# Nanobody side chains at the surface of a plant U-box domain

The U-box domain of Arabidopsis thaliana U-box domain-containing protein 18 posed a mixed chemical problem. Its binding site combined hydrophobic loop residues and a helical tryptophan with charged side chains and backbone groups able to form hydrogen bonds. A binder had to cover the nonpolar surface without stranding the polar groups beside it.

Target sequence: LKVEDLLCPISLEIMTDPVVIETGHTYDRSSITKWFGSGNITCPITGKILTSTELVDNVSVRQVIRKHCKTNGIV

Starting nanobody (VHH) sequence: EVQLVESGGGLVQAGGSLRLSCAASGFTGSIDASGWYRQAPGKQRVVVASIIDPDFGTYANSVKGRFTISRDNAKNTVYLQMNSLKPEDTAVYYCARNSHRGGFAYLSWGQGTQVTVSS

A model of the two together, with the target as the first chain:
């Protein structure tokens, strides 16, 4: 596991609230919500037009981020 | 292979401005984010701005309202306009490009450009 996989693809910050969109890609909730709110209905990584903007919690990635932050003294 | 070359750093007095450039050689049709990170002496490298679409940039709180990220897809170049510079902005600034392959993220870096803000 490398830190690059824990970064939000939009903000390039370590995610705090990782969510999955229709394409299976994970983003920070705050970032993807702003992306959709600005009039975009595409997956930022793939450019694919989405049929739904539903967000699903990514519990597995959240757990990995929590462990990474504990190991490296990050809150 | 993608190569990133930063330019535009230097010494500037507090309150001044600099414009950083990051020219990329390689793929031009990316849908991945580009960004600027900075690393001050003795500190961790942190993101200051990112851009995934020409109309959609995000910023660290410490630089909002002072820095503007933009990109020119025709020139394959990303810019960071830095206004109202403060001594705490002194750092090596790194251009980065995030790409995704097979479900994994890959981050490419430039060599960095020094920005020094004197009081």
């Amino acid at each position: 596991l490398k830190v690059e996989d824990l970064l939000c693809p939009i903000s390039l910050e370590i995610m705090t609230d990782p969510v999955v969109i229709e394409t299976g890609h994970t983003y920070d909730r705050s970032s993807i919500t702003k992306w959709f709110g600005s009039g975009n209905i595409t997956c930022p990584i793939t450019g694919k037009i989405l049929t739904s903007t539903e967000l699903v919690d990514n519990v597995s990635v959240r757990q990995v981020i929590r462990k990474h932050c504990k190991t490296n003294g990050i809150v | 292979e993608v190569q990133l070359v930063e330019s535009g750093g230097g010494l500037v007095q507090a309150g001044g401005s600099l414009r950083l450039s990051c020219a990329a050689s390689g793929f031009t049709g990316s849908i991945d984010a580009s960004g600027w990170y900075r690393q001050a002496p003795g500190k961790q490298r942190v993101v200051v701005a990112s851009i995934i679409d020409p109309d959609f940039g995000t910023y660290a709180n410490s630089v909002k309202g002072r820095f503007t990220i933009s990109r020119d897809n025709a020139k394959n170049t990303v810019y960071l306009q830095m206004n109202s510079l403060k001594p705490e902005d002194t750092a090596v600034y790194y251009c980065a490009r995030n790409s995704h392959r097979g479900g994994f993220a890959y981050l490419s870096w430039g060599q960095g450009t020094q920005v020094t803000v004197s009081s």

All structures, and all effects of swaps on binding, were computed rather than measured. Each variant was made from and compared with the incumbent, the best design up to that point. Numbering runs sequentially along each chain and follows no antibody scheme. Residues belong to the binder unless labelled as the target's.

## The CDR2 and CDR3 surfaces

Following F56Y in CDR2 with F104D and L107N in CDR3, the nanobody was predicted to bind far less tightly. F56 had rested against target I10, K34, W35 and S38, L107 against target E4, and F104 had grazed target K2 and D5. The variant could not be placed reliably. An aspartate near acidic target residues may have been unfavorable, but the three swaps were not separated.

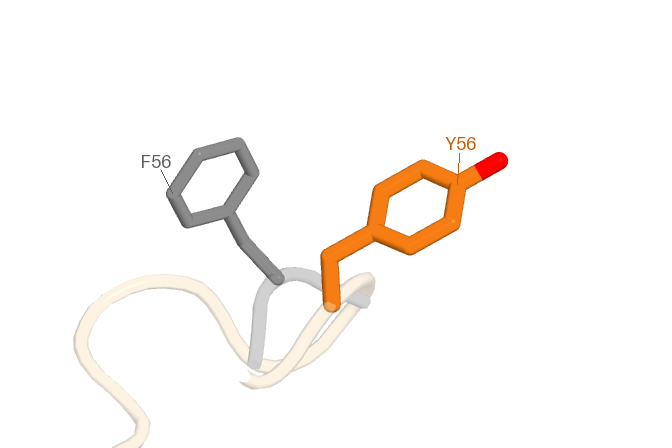
F56Y is shown with the old binder laid onto the new pose, the old side chain gray and the new one orange, and no target residue (blue in other close-ups) near enough to draw. Throughout, dashed lines are the polar contacts of just the one model drawn; a bond that most other predictions lack is treated as absent in the text.

The modelled interaction between the target and the I52W variant suffered greatly. In CDR2, I52 had fitted among target I10, W35 and P44, whereas the tryptophan variant had no dependable binding mode. The indole was probably too large for this hydrophobic niche.

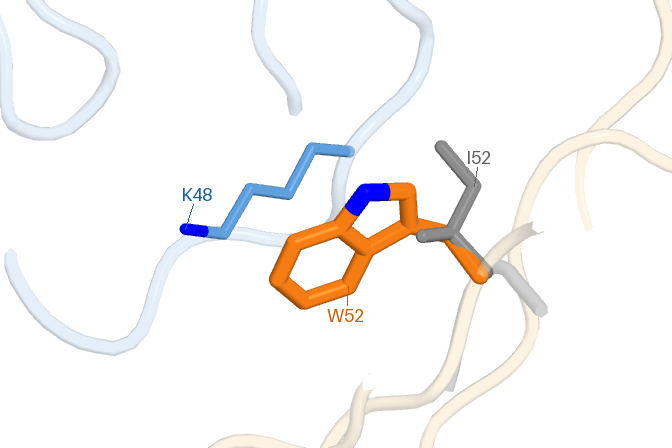
I52W is shown with target K48, with the old binder laid onto the new pose.

Our model estimated that N98W in CDR3 diminished binding. N98 had lain against target L12, and the position of its replacement was uncertain. A leucine would ordinarily suit a nonpolar neighbor, so excess bulk was the likelier difficulty. The starting design remained the incumbent.

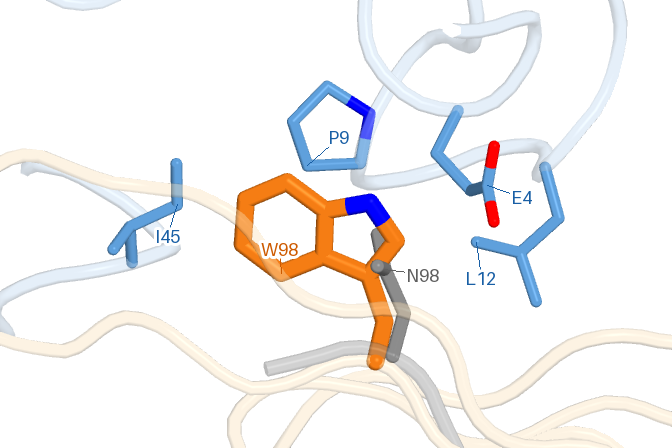
N98W is shown with target E4, P9, L12 and I45.

## The edges of the interface

With D53S in CDR2 and F104R and A105Q in CDR3, the nanobody was expected to bind far more tightly, and it became the incumbent. Where F104 had made only glancing contact, R104 formed a salt bridge with target D5, despite the nearby positive charge of target K2. A105 had hydrogen-bonded through its backbone to target K2 and D5; Q105 instead bonded to the backbone of target E4 and L7. S53 touched target W35 more lightly than D53 had, and H100 lost contact with target P9. The new polar contacts plausibly helped, although no single swap could be credited.

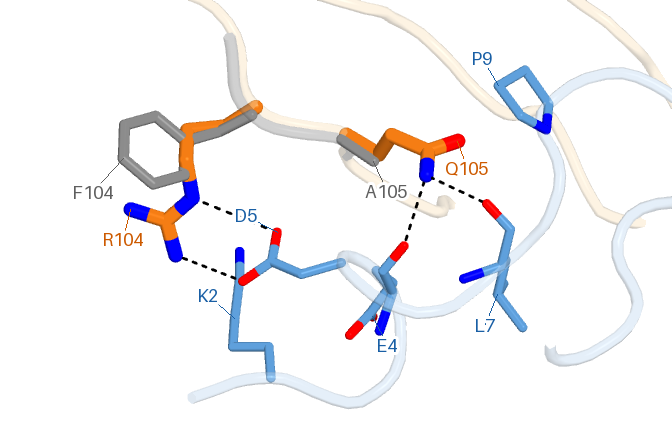
A105Q and F104R are shown with target K2, E4, D5, L7 and P9.

The predicted interaction suffered in the variant combining S34M in CDR1 with S53T and R104F. Restoring phenylalanine removed the salt bridge to target D5. T53 lay against target W35, while M34, like serine, only brushed target L12. Q105 gained backbone hydrogen bonds, but S50 lost its bond to target S11 and I52 its contact with target I10, so the decline could not be assigned to the salt bridge alone.

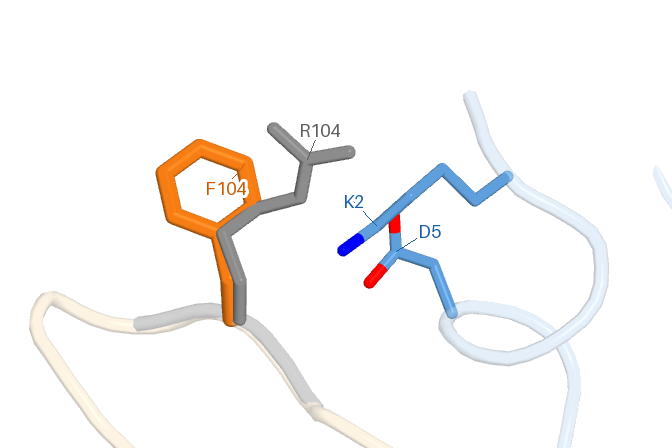
R104F is shown with target K2 and D5.

Our model estimated that I31R in CDR1, T58N in CDR2 and L107R in CDR3 together boosted binding slightly, and all three were carried forward. I31 had reached only target I45, whereas the longer arginine also lay along target T46 and G47. R107 kept leucine's contact with target E4 and added a salt bridge to it. Position 58 stayed marginal, and H100 and Q105 gained contact with target P9. Added reach and complementary charge were both possible contributors.

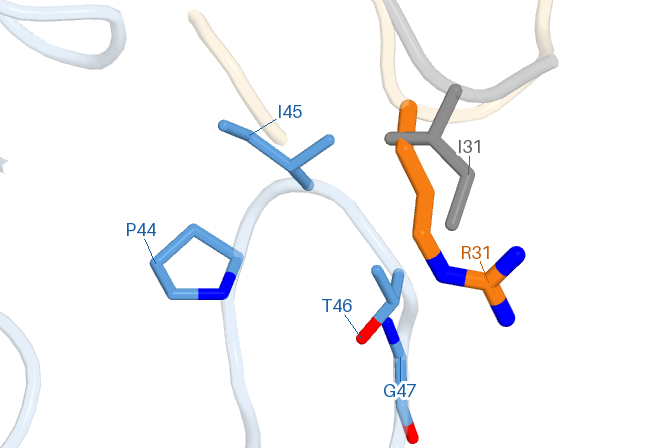
I31R is shown with target P44, I45, T46 and G47.

## Around target I10 and L12

Following R31I and G35F in CDR1 with S50W in CDR2, predicted binding was far weaker. S50 had sat against target S11 and L12 and hydrogen-bonded to the backbone of target I10 and S11, while G35 skimmed target L12. No trustworthy complex emerged. Two aromatic rings in place of such small residues probably crowded the target loop, although R31's longer reach was also given up.

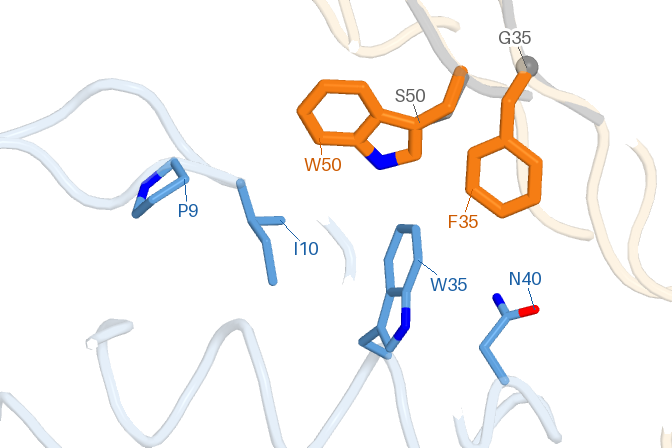
S50W and G35F are shown with target P9, I10, W35 and N40, with the old binder laid onto the new pose.

The computed interaction with the G35F, I52L and R104Y variant suffered severely. These swaps added bulk beside target L12, reshaped the side chain facing target I10, W35 and P44, and removed the charge paired with target D5. Without a reliable structure their effects were inseparable, though G35F had now appeared in two large losses.

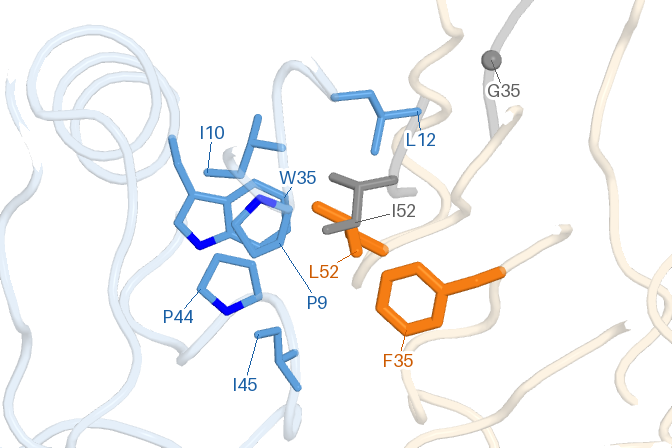
I52L and G35F are shown with target P9, I10, L12, W35, P44 and I45.

Our model estimated that R31D, N98W and R104K sharply diminished binding. The original residues had contacted target I45 to G47, L12 and D5, respectively, and the new contacts could not be established. Lysine preserved the positive charge, so suspicion fell more on N98W, already unfavorable alone, and on the short, acidic D31.

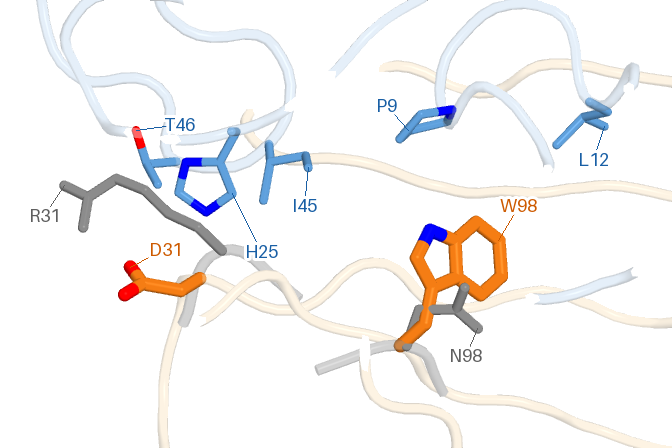
R31D and N98W are shown with target P9, L12, H25, I45 and T46, with the old binder laid onto the new pose.

After I52W alone, now made in the updated incumbent, the nanobody was again predicted to bind far less tightly. Isoleucine's fit against target I10, W35 and P44 gave way to an uncertain arrangement. The swaps accumulated elsewhere had apparently made no room for tryptophan.

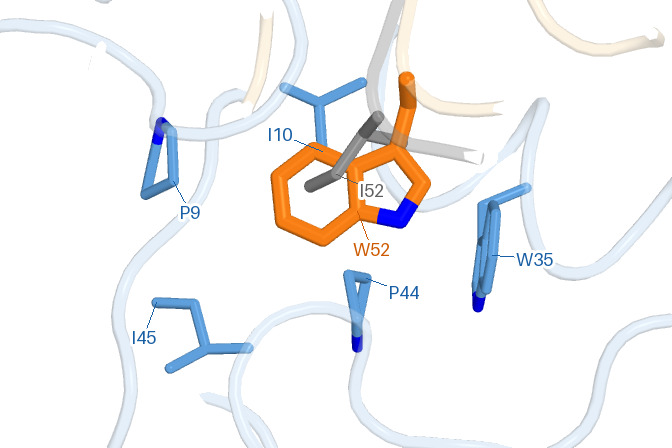
I52W is shown with target P9, I10, W35, P44 and I45.

## CDR3 and its neighbors along target E4 to L12

The predicted interaction was essentially unaffected in the G29S, Q105R and R107L variant, and the incumbent was retained. Position 29 in CDR1 made no persistent target contact with either residue. R105 preserved glutamine's hydrogen bonds to the backbone of target E4 and L7, and framework Y37 gained packing against target L12. The salt bridges to target E4 and D5 both disappeared, suggesting that they were dispensable or that their loss was offset.

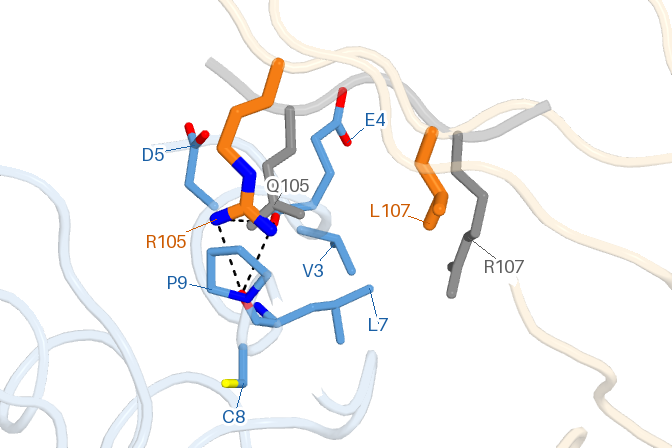
Q105R and R107L are shown with target V3, E4, D5, L7, C8 and P9.

Our model estimated that H100V in CDR3 did not appreciably change binding, and histidine stayed. Valine kept the contact with target I45 but lost that with target P9. Other contacts shifted both ways: framework V47 gained target L12, for example, while Y37 lost its hydrogen bond to that residue. The imidazole ring therefore seemed inessential.

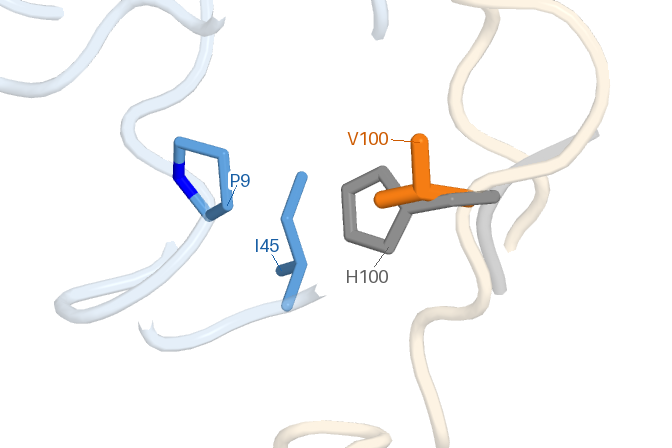
H100V is shown with target P9 and I45.

Following S50F, F56W and N98Y, the nanobody was expected to bind far less tightly. S50 and N98 had both adjoined target L12, and F56 had covered target I10 and the nearby helix. The variant's placement was unresolved. Phenylalanine lacks serine's hydrogen-bonding hydroxyl, and the rings at positions 50 and 98 may have left too little space for the target leucine.

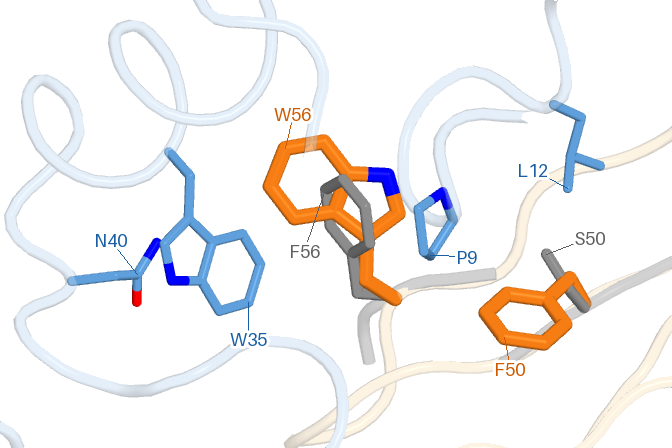
F56W and S50F are shown with target P9, L12, W35 and N40, with the old binder laid onto the new pose.

The modelled interaction with the D32S, S53T and Q105R variant suffered greatly. This time R105 bonded to the backbone of target E4 but not L7, and lost glutamine's packing against target E4 and P9. A33 lost contact with target L12 and Y37 lost its hydrogen bond there, although new contacts appeared, including a bond from H100 to target H25. Position 32 in CDR1 had no steady target contact before or after, and position 53 still met target W35. The contacts did not fully explain so large a decline.

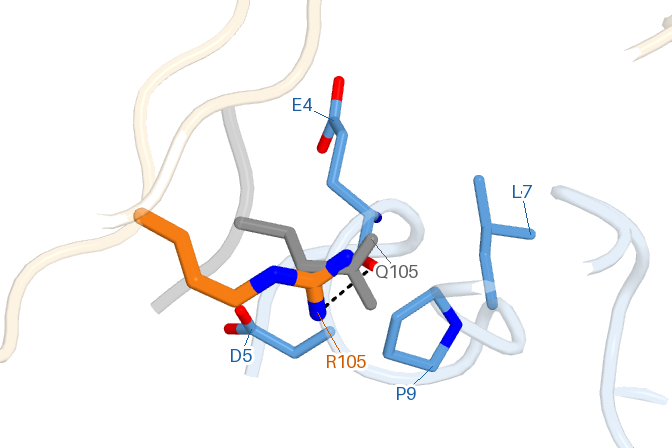
Q105R is shown with target E4, D5, L7 and P9.

Our model estimated that N98L boosted binding, and this variant became the incumbent. Asparagine had touched only target L12, whereas leucine lay against both target L7 and L12. Y37 and V47 also closed onto target L12, and Q105 gained a backbone hydrogen bond to target D5 while losing target P9. S50 lost its bond to target S11. Set beside N98W, this single swap suggested a space suited to a nonpolar side chain of moderate size.

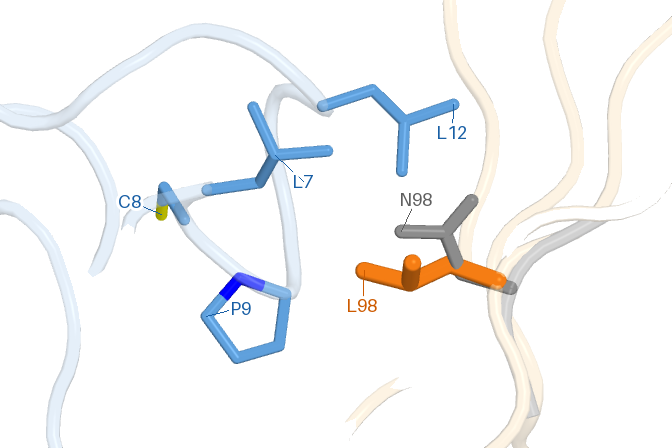
N98L is shown with target L7, C8, P9 and L12.

Following R104G, the nanobody was predicted to bind about as tightly as the incumbent, which was kept. Glycine gave up the packing and salt bridge with target D5, but Q105 gained a backbone hydrogen bond to target K2 and Y106 settled against the same lysine. These CDR3 contacts may have compensated for the missing arginine.

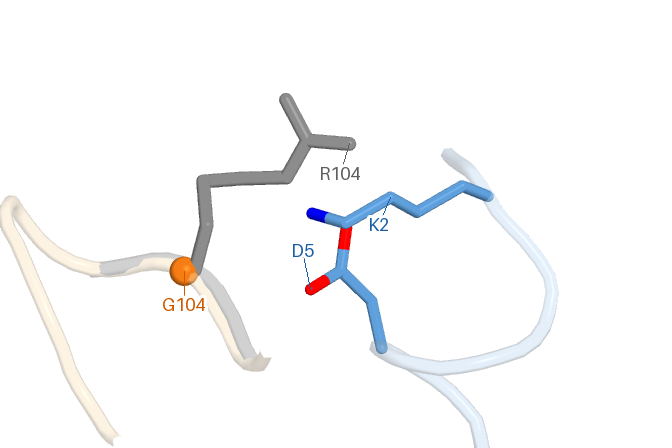
R104G is shown with target K2 and D5.

## CDR2 beside target W35

The computed interaction with the I52K, F56M and H100Y variant suffered heavily. I52 and F56 had shared target I10 and W35, while H100 had met target P9 and I45. No credible bound arrangement was obtained. Burying a lysine charge in the hydrophobic niche was a likely cost, although the other swaps could have contributed.

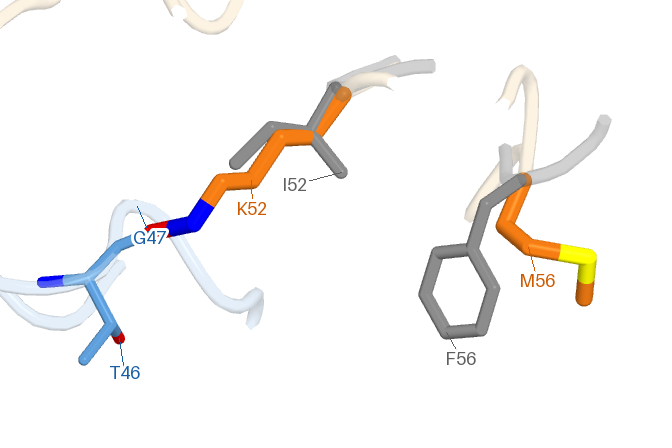
I52K and F56M are shown with target T46 and G47, with the old binder laid onto the new pose.

Our model estimated that F56W alone left binding about the same, and phenylalanine was retained. Tryptophan still covered target K34, W35 and S38 but no longer reached target I10, and some packing by A33, S50 and S53 was lost. Position 56 thus appeared to accept a larger ring, which pointed to S50F, N98Y or both in the earlier triple swap.

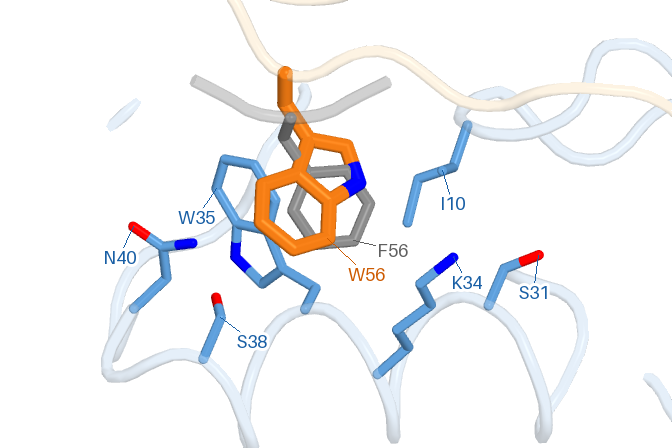
F56W is shown with target I10, S31, K34, W35, S38 and N40.

## The whole interface

The best design overall was the N98L variant, which differed from the start by I31R, D53S, T58N, N98L, F104R, A105Q and L107R. It was predicted to bind far more tightly than the starting nanobody, and its interface was modelled with confidence.

Final sequence: EVQLVESGGGLVQAGGSLRLSCAASGFTGSRDASGWYRQAPGKQRVVVASIISPDFGNYANSVKGRFTISRDNAKNTVYLQMNSLKPEDTAVYYCARLSHRGGRQYRSWGQGTQVTVSS

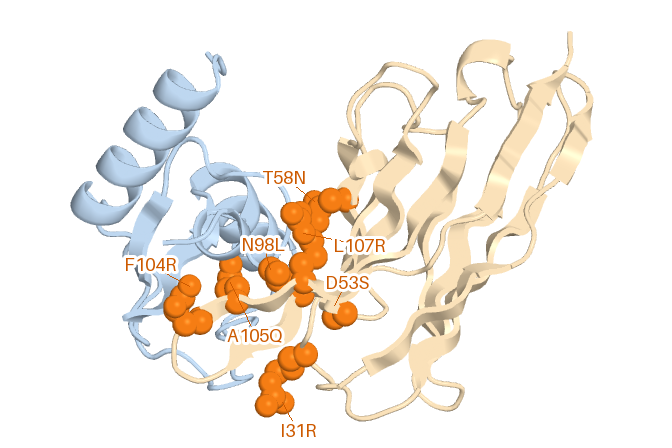
The final complex is shown with the target pale blue, the binder pale orange and the side chains that differ from the start as orange spheres.

The predictions favored a close hydrophobic fit around target L12, supplied by A33, Y37, V47 and a leucine at position 98, with a small serine at 50 bonding to the target backbone. Against target I10 and W35, they favored isoleucine at 52 and accepted phenylalanine or tryptophan at neighboring 56.

At the edges, they favored a side chain at 105 able to hydrogen-bond to the backbone of target E4 and L7, and possibly a long one at 31, though neither was tested alone. Arginines at 104 and 107 complemented target D5 and E4, but their salt bridges could be lost at little predicted cost.

The clearest swaps to avoid were tryptophan at 52 or 98. Aromatic rings at 35 or 50 and a charge at 52 also appeared unfavorable, on the weaker evidence of combined swaps.